Interviewer: The target is Tai4, a type VI secretion system amidase immunity protein from Enterobacterales.

Target sequence: MKIRLLILMLLITSQSWGRQQTPREQAKQMAEAACLFQYEVINSRFTLGFPEEKAIQTSTIILTNYLEKNKKIAGDKFLSSIQRNIISQLRELEVNKEAVQQLKSPPLDFKDKFLSSCNGMKTEQLEAMHVFD

Starting nanobody: EVQLVESGGGVVQPGRSLRLSCAASGSKFSHYALHWVRQAPGKGLEWIGNIHPYFESIYNPSLKSLVTISRDDSTNTLYLQMNSLRAEDTAIYYCARSLFFFSRFDYWGKGTLVTVSS

Predicted complex (target, then binder):
């Protein structure tokens, strides 16, 4: 009985190991994680008015929980690179006073619109960089 | 395969107006911010302004009274209207795409040359 269950378990795991995600599927999953983090940082910093350190800290917790529940993304180096890039973009945005003013009271559907546009753009960028090839 | 193609450049006399066009293809153009950027001979890049479907346009304060950015979603075309042109407006004019207010551009056109000269 134990040997038959072990053979069945190996057959199930063998079948699931037989298909690997395409580079585009991997790029899409990473884009969703990056875009969620970028949205949460913008919302925390500019709409909710949190200091930069708290906005990044809170958004990092949300990103970590998302990755744990849905998909595992390779390595601390890649995650740190995404966060560094988004923090740099946040600081560039902060000097644009007209943009910051508009983000204090964004449209009601801003989250959905942001994630849709961001997912499309970052999927294209990550695929073009051949990160998952 | 996003492509941005500028047109409408040429030689124009000072004080005249000119409208530049940027045709976009291969993408959901209406979901992104579109920008005009120029580079005068021997100078760095100068941002002119943007247009976005969800937020109000933002212009470079030094150019705001001289330029208007518009778009036609039915033809996937971006426009730059320039008025009261001066010799210092001589530049290569580029259109570019980004996410919302960010200045990290992922696609650029090849540019169109505007020469303001008598």
């Amino acid at each position: 009985m134990k040997i038959r269950l072990l053979i069945l378990m190996l057959l199930i795991t063998s079948q699931s190991w037989g298909r690997q995600q395409t580079p585009r599927e991997q790029a899409k999953q990473m884009a969703e994680a990056a875009c969620l983090f970028q949205y949460e940082v913008i919302n925390s910093r500019f709409t909710l008015g949190f200091p930069e350190e708290k906005a990044i800290q809170t958004s990092t917790i949300i990103l970590t929980n998302y990755l744990e529940k849905n998909k595992k993304i390779a390595g601390d180096k890649f995650l740190s690179s995404i966060q560094r890039n988004i923090i740099s973009q946040l600081r560039e945005l902060e000097v644009n006073k007209e943009a910051v003013q508009q983000l204090k009271s964004p449209p009601l559907d801003f989250k959905d619109k942001f994630l849709s546009s961001c997912n499309g753009m970052k999927t294209e960028q990550l695929e073009a960089m051949h990160v998952f090839d | 395969e996003v492509q941005l193609v500028e047109s409408g450049g040429g030689v124009v006399q000072p004080g005249r107006s000119l409208r530049l066009s940027c045709a976009a293809s291969g993408s959901k153009f209406s979901h992104y911010a579109l920008h005009w950027v120029r580079q005068a001979p021997g100078k760095g890049l100068e941002w002119i302004g943007n247009i976005h479907p969800y937020f109000e346009s933002i212009y470079n304060p030094s150019l705001k009274s001289l330029v208007t950015i518009s778009r036609d979603d039915s033809t996937n075309t971006l426009y730059l209207q320039m008025n009261s042109l001066r010799a210092e407006d001589t530049a290569i004019y580029y259109c570019a795409r980004s996410l919302f207010f960010f200045s990290r551009f992922d696609y650029w056109g090849k540019g169109t040359l505007v020469t303001v000269s008598s």

Designer: Every structure and outcome here is predicted, and none rests on measurement.

Interviewer: The binder's Arg97, in CDR3 and numbered sequentially along the chain, forms a salt bridge with target Glu124. Would you expect R97S to help engagement?

Designer: No, it should hinder it. No reliable pose emerges, but serine presumably lacks the reach and charge to pair with Glu124.

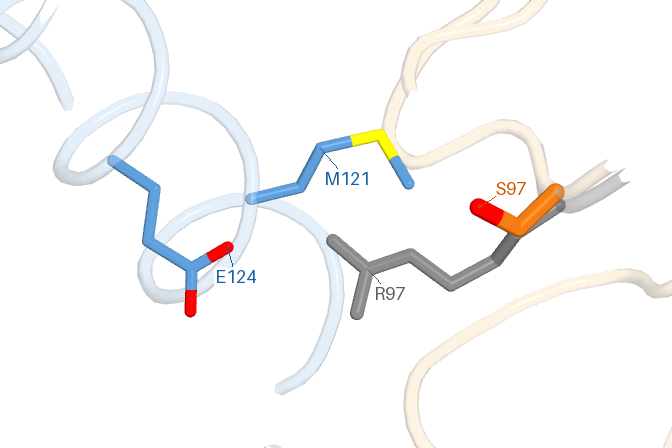
R97S overlaid on the template's pose, with the old side chain gray, the new one orange, and target Met121 and Glu124 blue. Only one of the repeated predictions is pictured each time, with dashes for its possible hydrogen bonds; the description keeps to bonds found in a majority of the models.

Interviewer: In CDR2, Ile58 rests against target Glu98 and Ala99. Does I58N make the modelled association less stable?

Designer: Yes, predicted stability falls. The new contacts are uncertain, though polar asparagine may cover that helical patch less well.

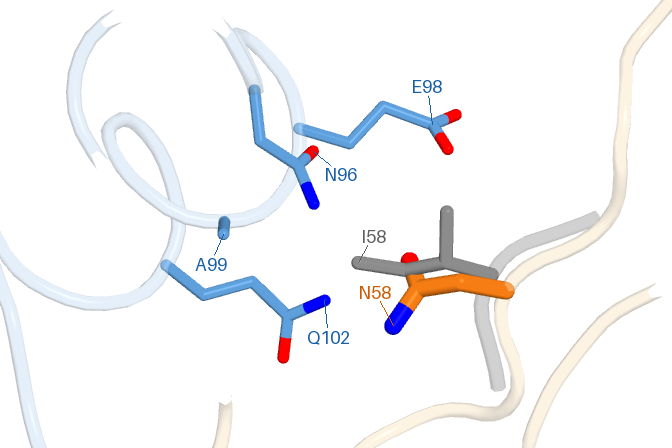
I58N overlaid on the template's pose near target Glu98 and Ala99.

Interviewer: CDR3's Leu99 nestles among target Phe114, Ser117, Cys118 and Met121. What is the net effect of L99I?

Designer: A net loss in predicted binding, with no dependable pose. Both residues are hydrophobic, so branching nearer the backbone may spoil the fit.

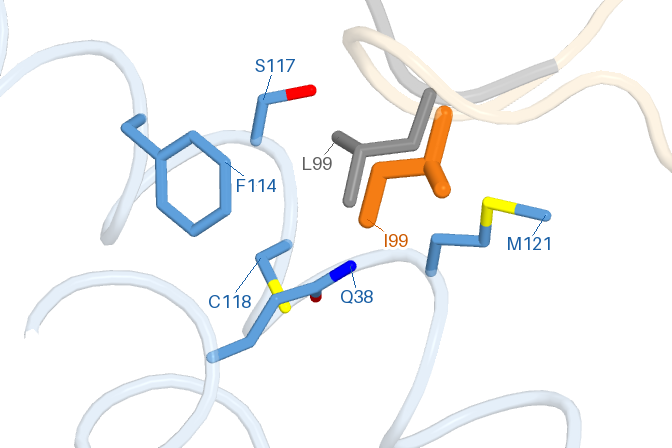
L99I beside target Phe114, Ser117, Cys118 and Met121.

Interviewer: Binder Phe55 touches target Gln102, Leu103, Pro107 and Phe110, while binder Arg104 engages target Ser88, Gln89 and Glu92. Would F55G and R104P, together with I58N, raise or lower predicted binding?

Designer: Lower it, most likely. The pose is unresolved. Glycine removes packing surface and proline removes a charge, but I58N is unfavorable alone, so their shares are unclear.

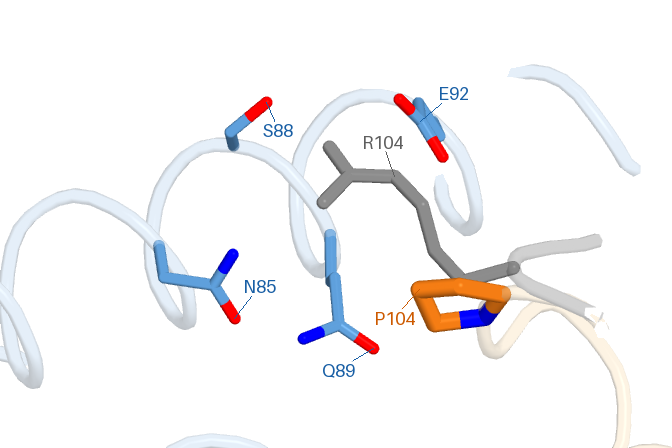
R104P overlaid on the template's pose near target Ser88, Gln89 and Glu92.

Interviewer: CDR3's Phe100 lies against target Phe110 and Phe114. Does F100I with I58N weaken or strengthen the modelled grip?

Designer: It is predicted to weaken it. Lost aromatic packing could contribute, but there is no trustworthy pose, and I58N may be explanation enough.

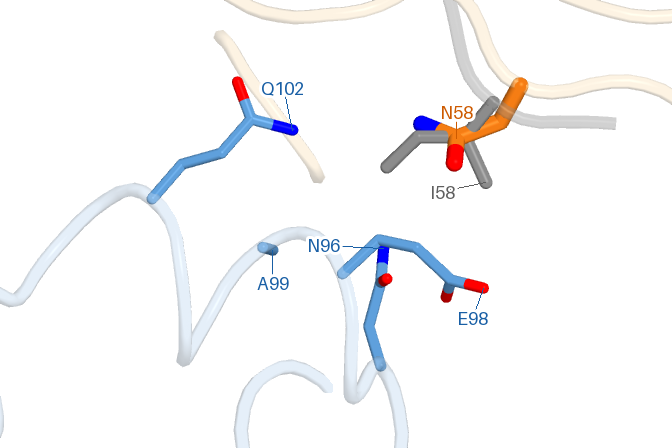
I58N beside target Asn96, Glu98, Ala99 and Gln102.

Interviewer: Binder Tyr54 touches target Lys113, and binder Glu56 makes a backbone hydrogen bond to target Gln102. Characterise Y54K and E56K combined with R97N.

Designer: Greatly impaired binding is predicted, without a clear pose. Plausibly, the new Lys54 repels target Lys113, while asparagine cannot replace the salt bridge to target Glu124.

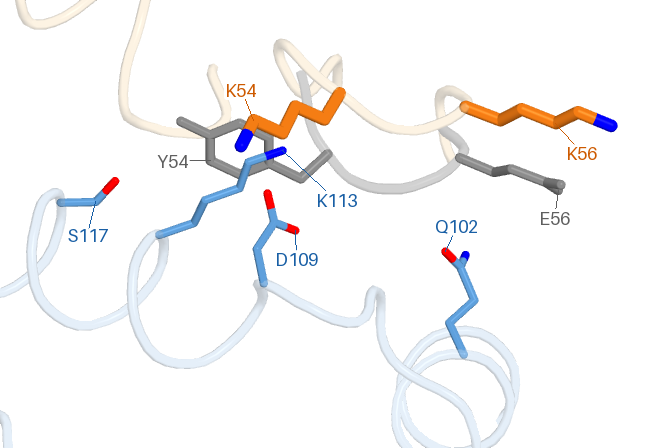
Y54K and E56K overlaid on the template's pose near target Gln102, Asp109 and Lys113.

Interviewer: CDR3's Phe102 contacts target Ile42, Gln89 and Leu93. Would you expect F102R, with Y54K and R104E, to help engagement?

Designer: No, it should hinder it severely. The geometry is uncertain, but like charges may meet twice: binder Lys54 with target Lys113, and binder Glu104 with target Glu92.

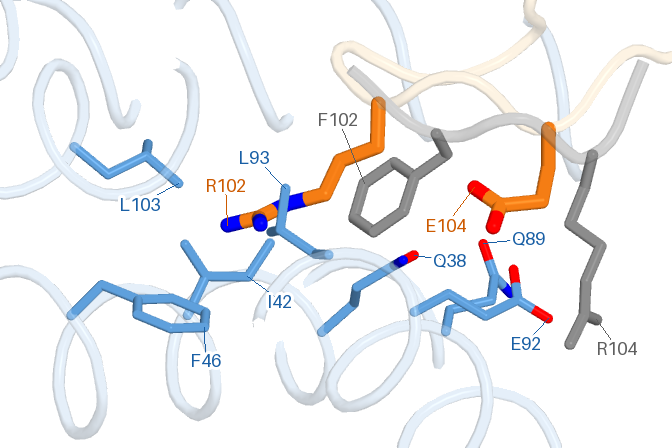
F102R and R104E overlaid on the template's pose near target Ile42, Gln89, Glu92 and Leu93.

Interviewer: Binder Ser98 only grazes target Met121. Does S98E, alongside F100I and R104E, destabilize the modelled association?

Designer: No, computed stability is about the same, so the starting design remains the template. Neither glutamate holds a steady contact, and Ile100 just brushes target Ser117 and Met121. The binder shifts, losing some packing, while its Ser27 and Lys28 gain hydrogen bonds to target Glu124 and its His31 meets target Gly120. Those CDR1 gains may offset the losses.

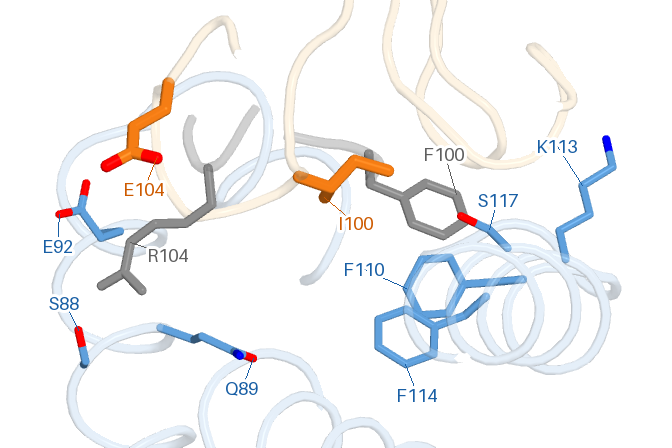
R104E and F100I with target Glu92, Phe110, Phe114 and Ser117.

Interviewer: Binder Phe55 and Leu99 cover the patches around target Phe110 and Met121, respectively. What is the net effect of F55M with L99F?

Designer: A large net gain in predicted binding, and this becomes the template. Met55 touches target Gln102, Pro107 and Phe110. Phe99 keeps leucine's neighbors and may fill the space between them better, though neither edit is isolated. The same CDR1 contacts appear, while some packing against target Ile42, Gln89 and Ala99 disappears.

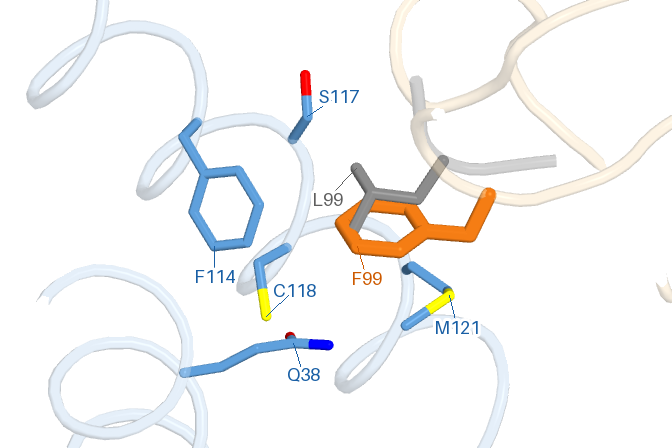
L99F among target Phe114, Ser117, Cys118 and Met121.

Interviewer: Binder Phe102 now touches target Gln89, Glu92 and Leu93, while binder Ser57 has no steady partner. Would M55I, S57P and F102R raise or lower predicted binding?

Designer: Raise it, most likely, and all three join the template. Arg102 forms a salt bridge with target Glu92 and hydrogen bonds to target Ser88 and the Asn85 backbone. Ile55 contacts target Ala99, Gln102 and Phe110, and Pro57 grazes that glutamine. Arginine seems suited to this polar helix face, although the gain belongs to the group and comes despite binder Arg97 losing its salt bridge.

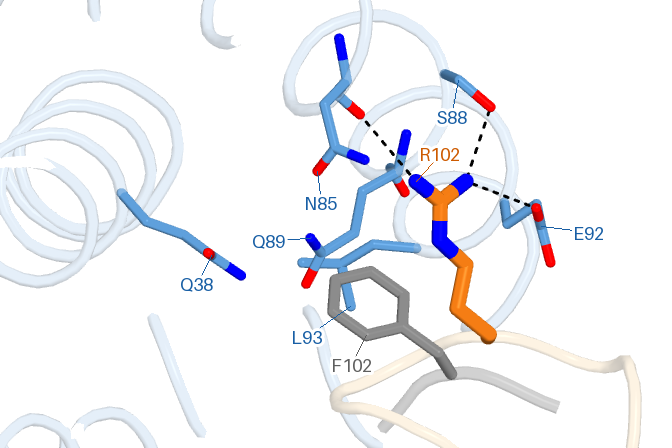
F102R beside target Asn85, Ser88, Gln89 and Glu92.

Interviewer: Binder Tyr54 now sits against target Phe110, Lys113, Phe114 and Ser117. Is Y54F expected to weaken or strengthen the grip?

Designer: It strengthens the predicted grip and is carried forward. The ring still meets target Phe110, Lys113 and Phe114, suggesting that this largely nonpolar patch prefers it without the hydroxyl. Elsewhere in the binder, Arg97 regains its salt bridge and CDR1's hydrogen bonds rearrange.

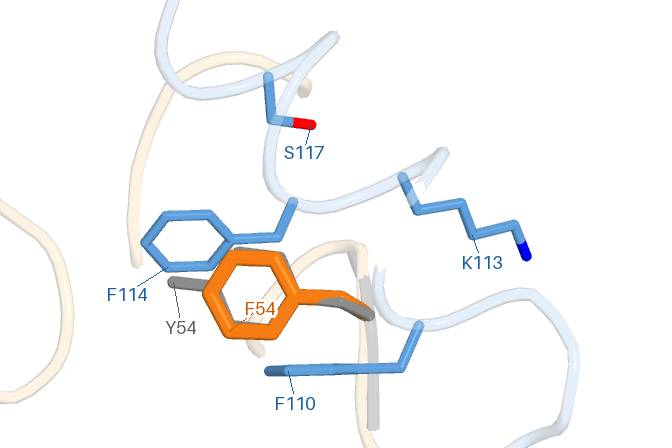
Y54F beside target Phe110, Lys113, Phe114 and Ser117.

Interviewer: Binder Phe100 now touches target Ser117 and Cys118, and its backbone hydrogen-bonds to target Gln89. Characterise F100S combined with F54L and R102K.

Designer: Severely impaired binding is expected. No pose is reliable, but two aromatic rings are gone, and lysine probably cannot reproduce arginine's spread of hydrogen bonds despite keeping its charge.

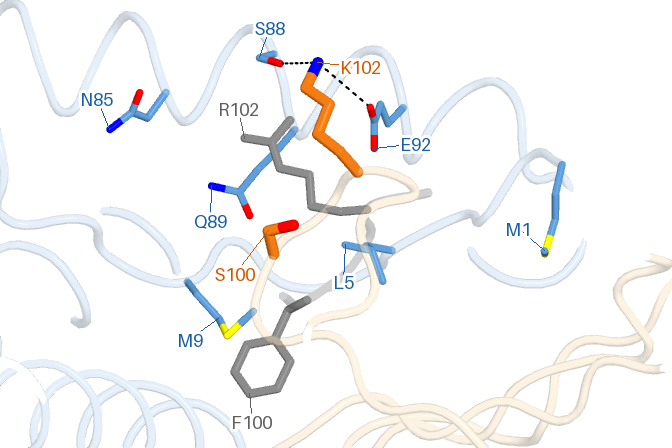
R102K and F100S with target Asn85, Ser88, Gln89 and Glu92.

Interviewer: Given those same contacts, would you expect F100I alone to help engagement?

Designer: No, it should hinder it. Ile100 keeps the backbone bond and touches target Ser117, but loses target Cys118. Binder His31 and Pro53 also lose contacts. The ring's greater reach probably helps seat the loops.

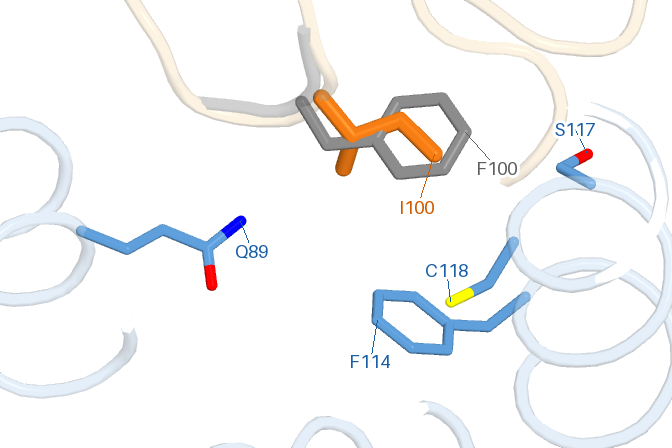
F100I near target Gln89, Phe114, Ser117 and Cys118.

Interviewer: CDR1's Tyr32 lies on target Met121 and hydrogen-bonds to target Glu124 and Gln125, while binder Pro53 touches target Ser117. Do Y32L, P53L and R102N make the modelled association less stable?

Designer: Yes, far less stable in the prediction, with no settled pose. Leucine lacks tyrosine's hydroxyl, asparagine cannot form a salt bridge with target Glu92, and replacing proline may loosen CDR2. Any of these could contribute.

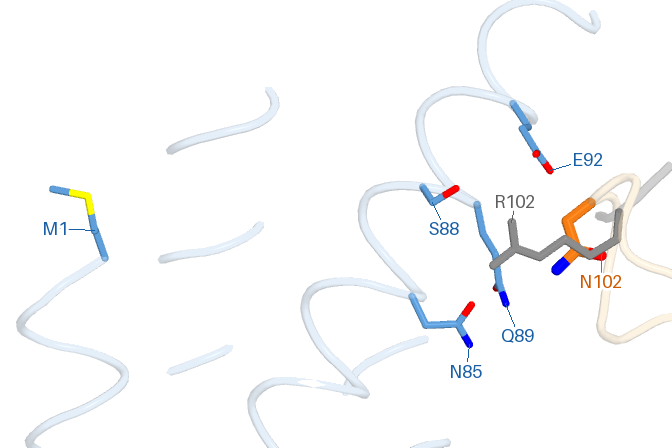
R102N near target Asn85, Ser88, Gln89 and Glu92.

Interviewer: Binder His31 contacts target Gly120 and Met121, hydrogen-bonding to the glycine's backbone. Binder Phe99 now touches target Ile3, Met121 and Gln125. What is the net effect of H31L, F99Y and R102D?

Designer: A large net loss in modelled binding. Leu31 keeps the packing without the hydrogen bond, and Tyr99 gains a bond to target Gln125 but leaves target Ile3. Asp102 puts a negative charge beside target Glu92. That repulsion is a likely contributor, though binder Ser30, Tyr32 and Phe100 lose hydrogen bonds too.

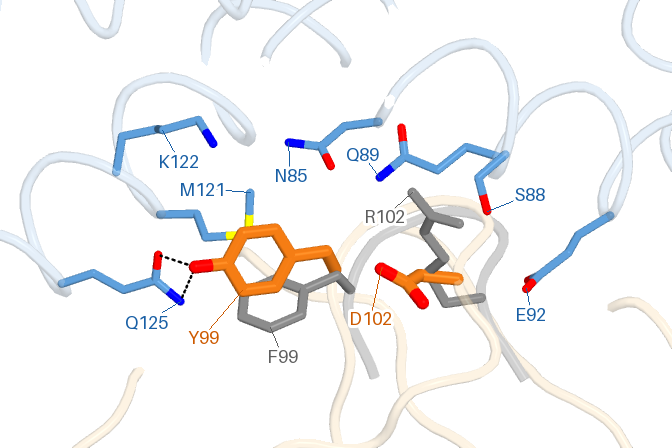
R102D and F99Y with target Ser88, Glu92, Met121 and Gln125.

Interviewer: Binder Phe54 and Ile55 both lean on target Phe110. Would F54Y with I55G raise or lower predicted binding?

Designer: Lower it sharply, most likely. The contacts cannot be placed with confidence. Tyrosine reverses a favorable edit, and glycine probably adds flexibility while removing packing.

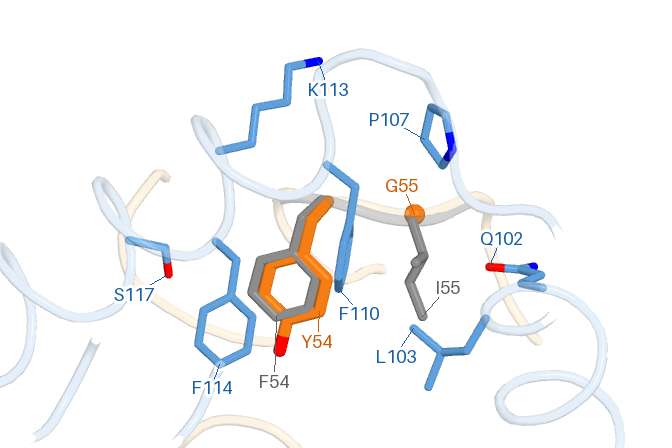
F54Y and I55G near target Pro107, Phe110, Lys113 and Phe114.

Interviewer: Which variant ranks highest overall?

Designer: The one carrying Y54F, F55I, S57P, L99F and F102R relative to the start. It is predicted to bind far better, with a confidently modelled interface.

Final sequence: EVQLVESGGGVVQPGRSLRLSCAASGSKFSHYALHWVRQAPGKGLEWIGNIHPFIEPIYNPSLKSLVTISRDDSTNTLYLQMNSLRAEDTAIYYCARSFFFRSRFDYWGKGTLVTVSS

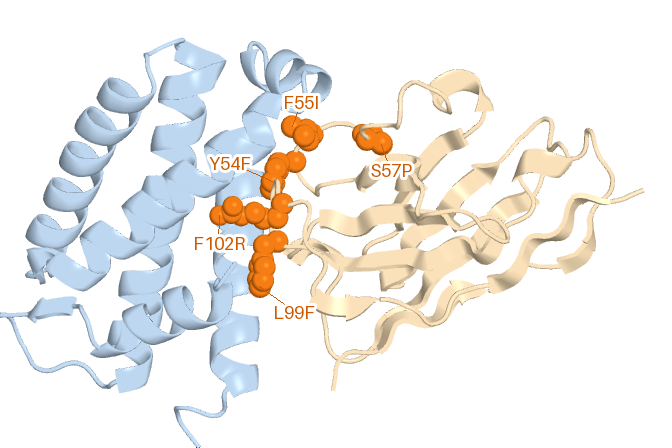
The final complex, with the target pale blue, the binder pale orange, and side chains that differ from the start as orange spheres.

Interviewer: What does this target want from a binder?

Designer: The predictions favor hydrophobic packing on its helices, flanked by positive charges facing its glutamates. That means phenylalanine at binder position 54 against target Phe110 and Phe114, at 99 against target Met121, and at 100 against target Ser117 and Cys118, with nonpolar side chains at 55 and 58. Binder Phe101 also packs against the target, but is never varied.

For polar contacts, they favor binder Arg102 facing target Asn85, Ser88 and Glu92, and binder Arg97 facing target Glu124. Binder His31 and Tyr32 add hydrogen bonds. The evidence for positions 31, 32, 55 and 102, and for Phe99, comes only from combined edits.

The predictions discourage isoleucine at 99 or 100 and asparagine at 58 and, more tentatively, glycine at 55, a positive charge beside target Lys113 or a negative one beside target Glu92.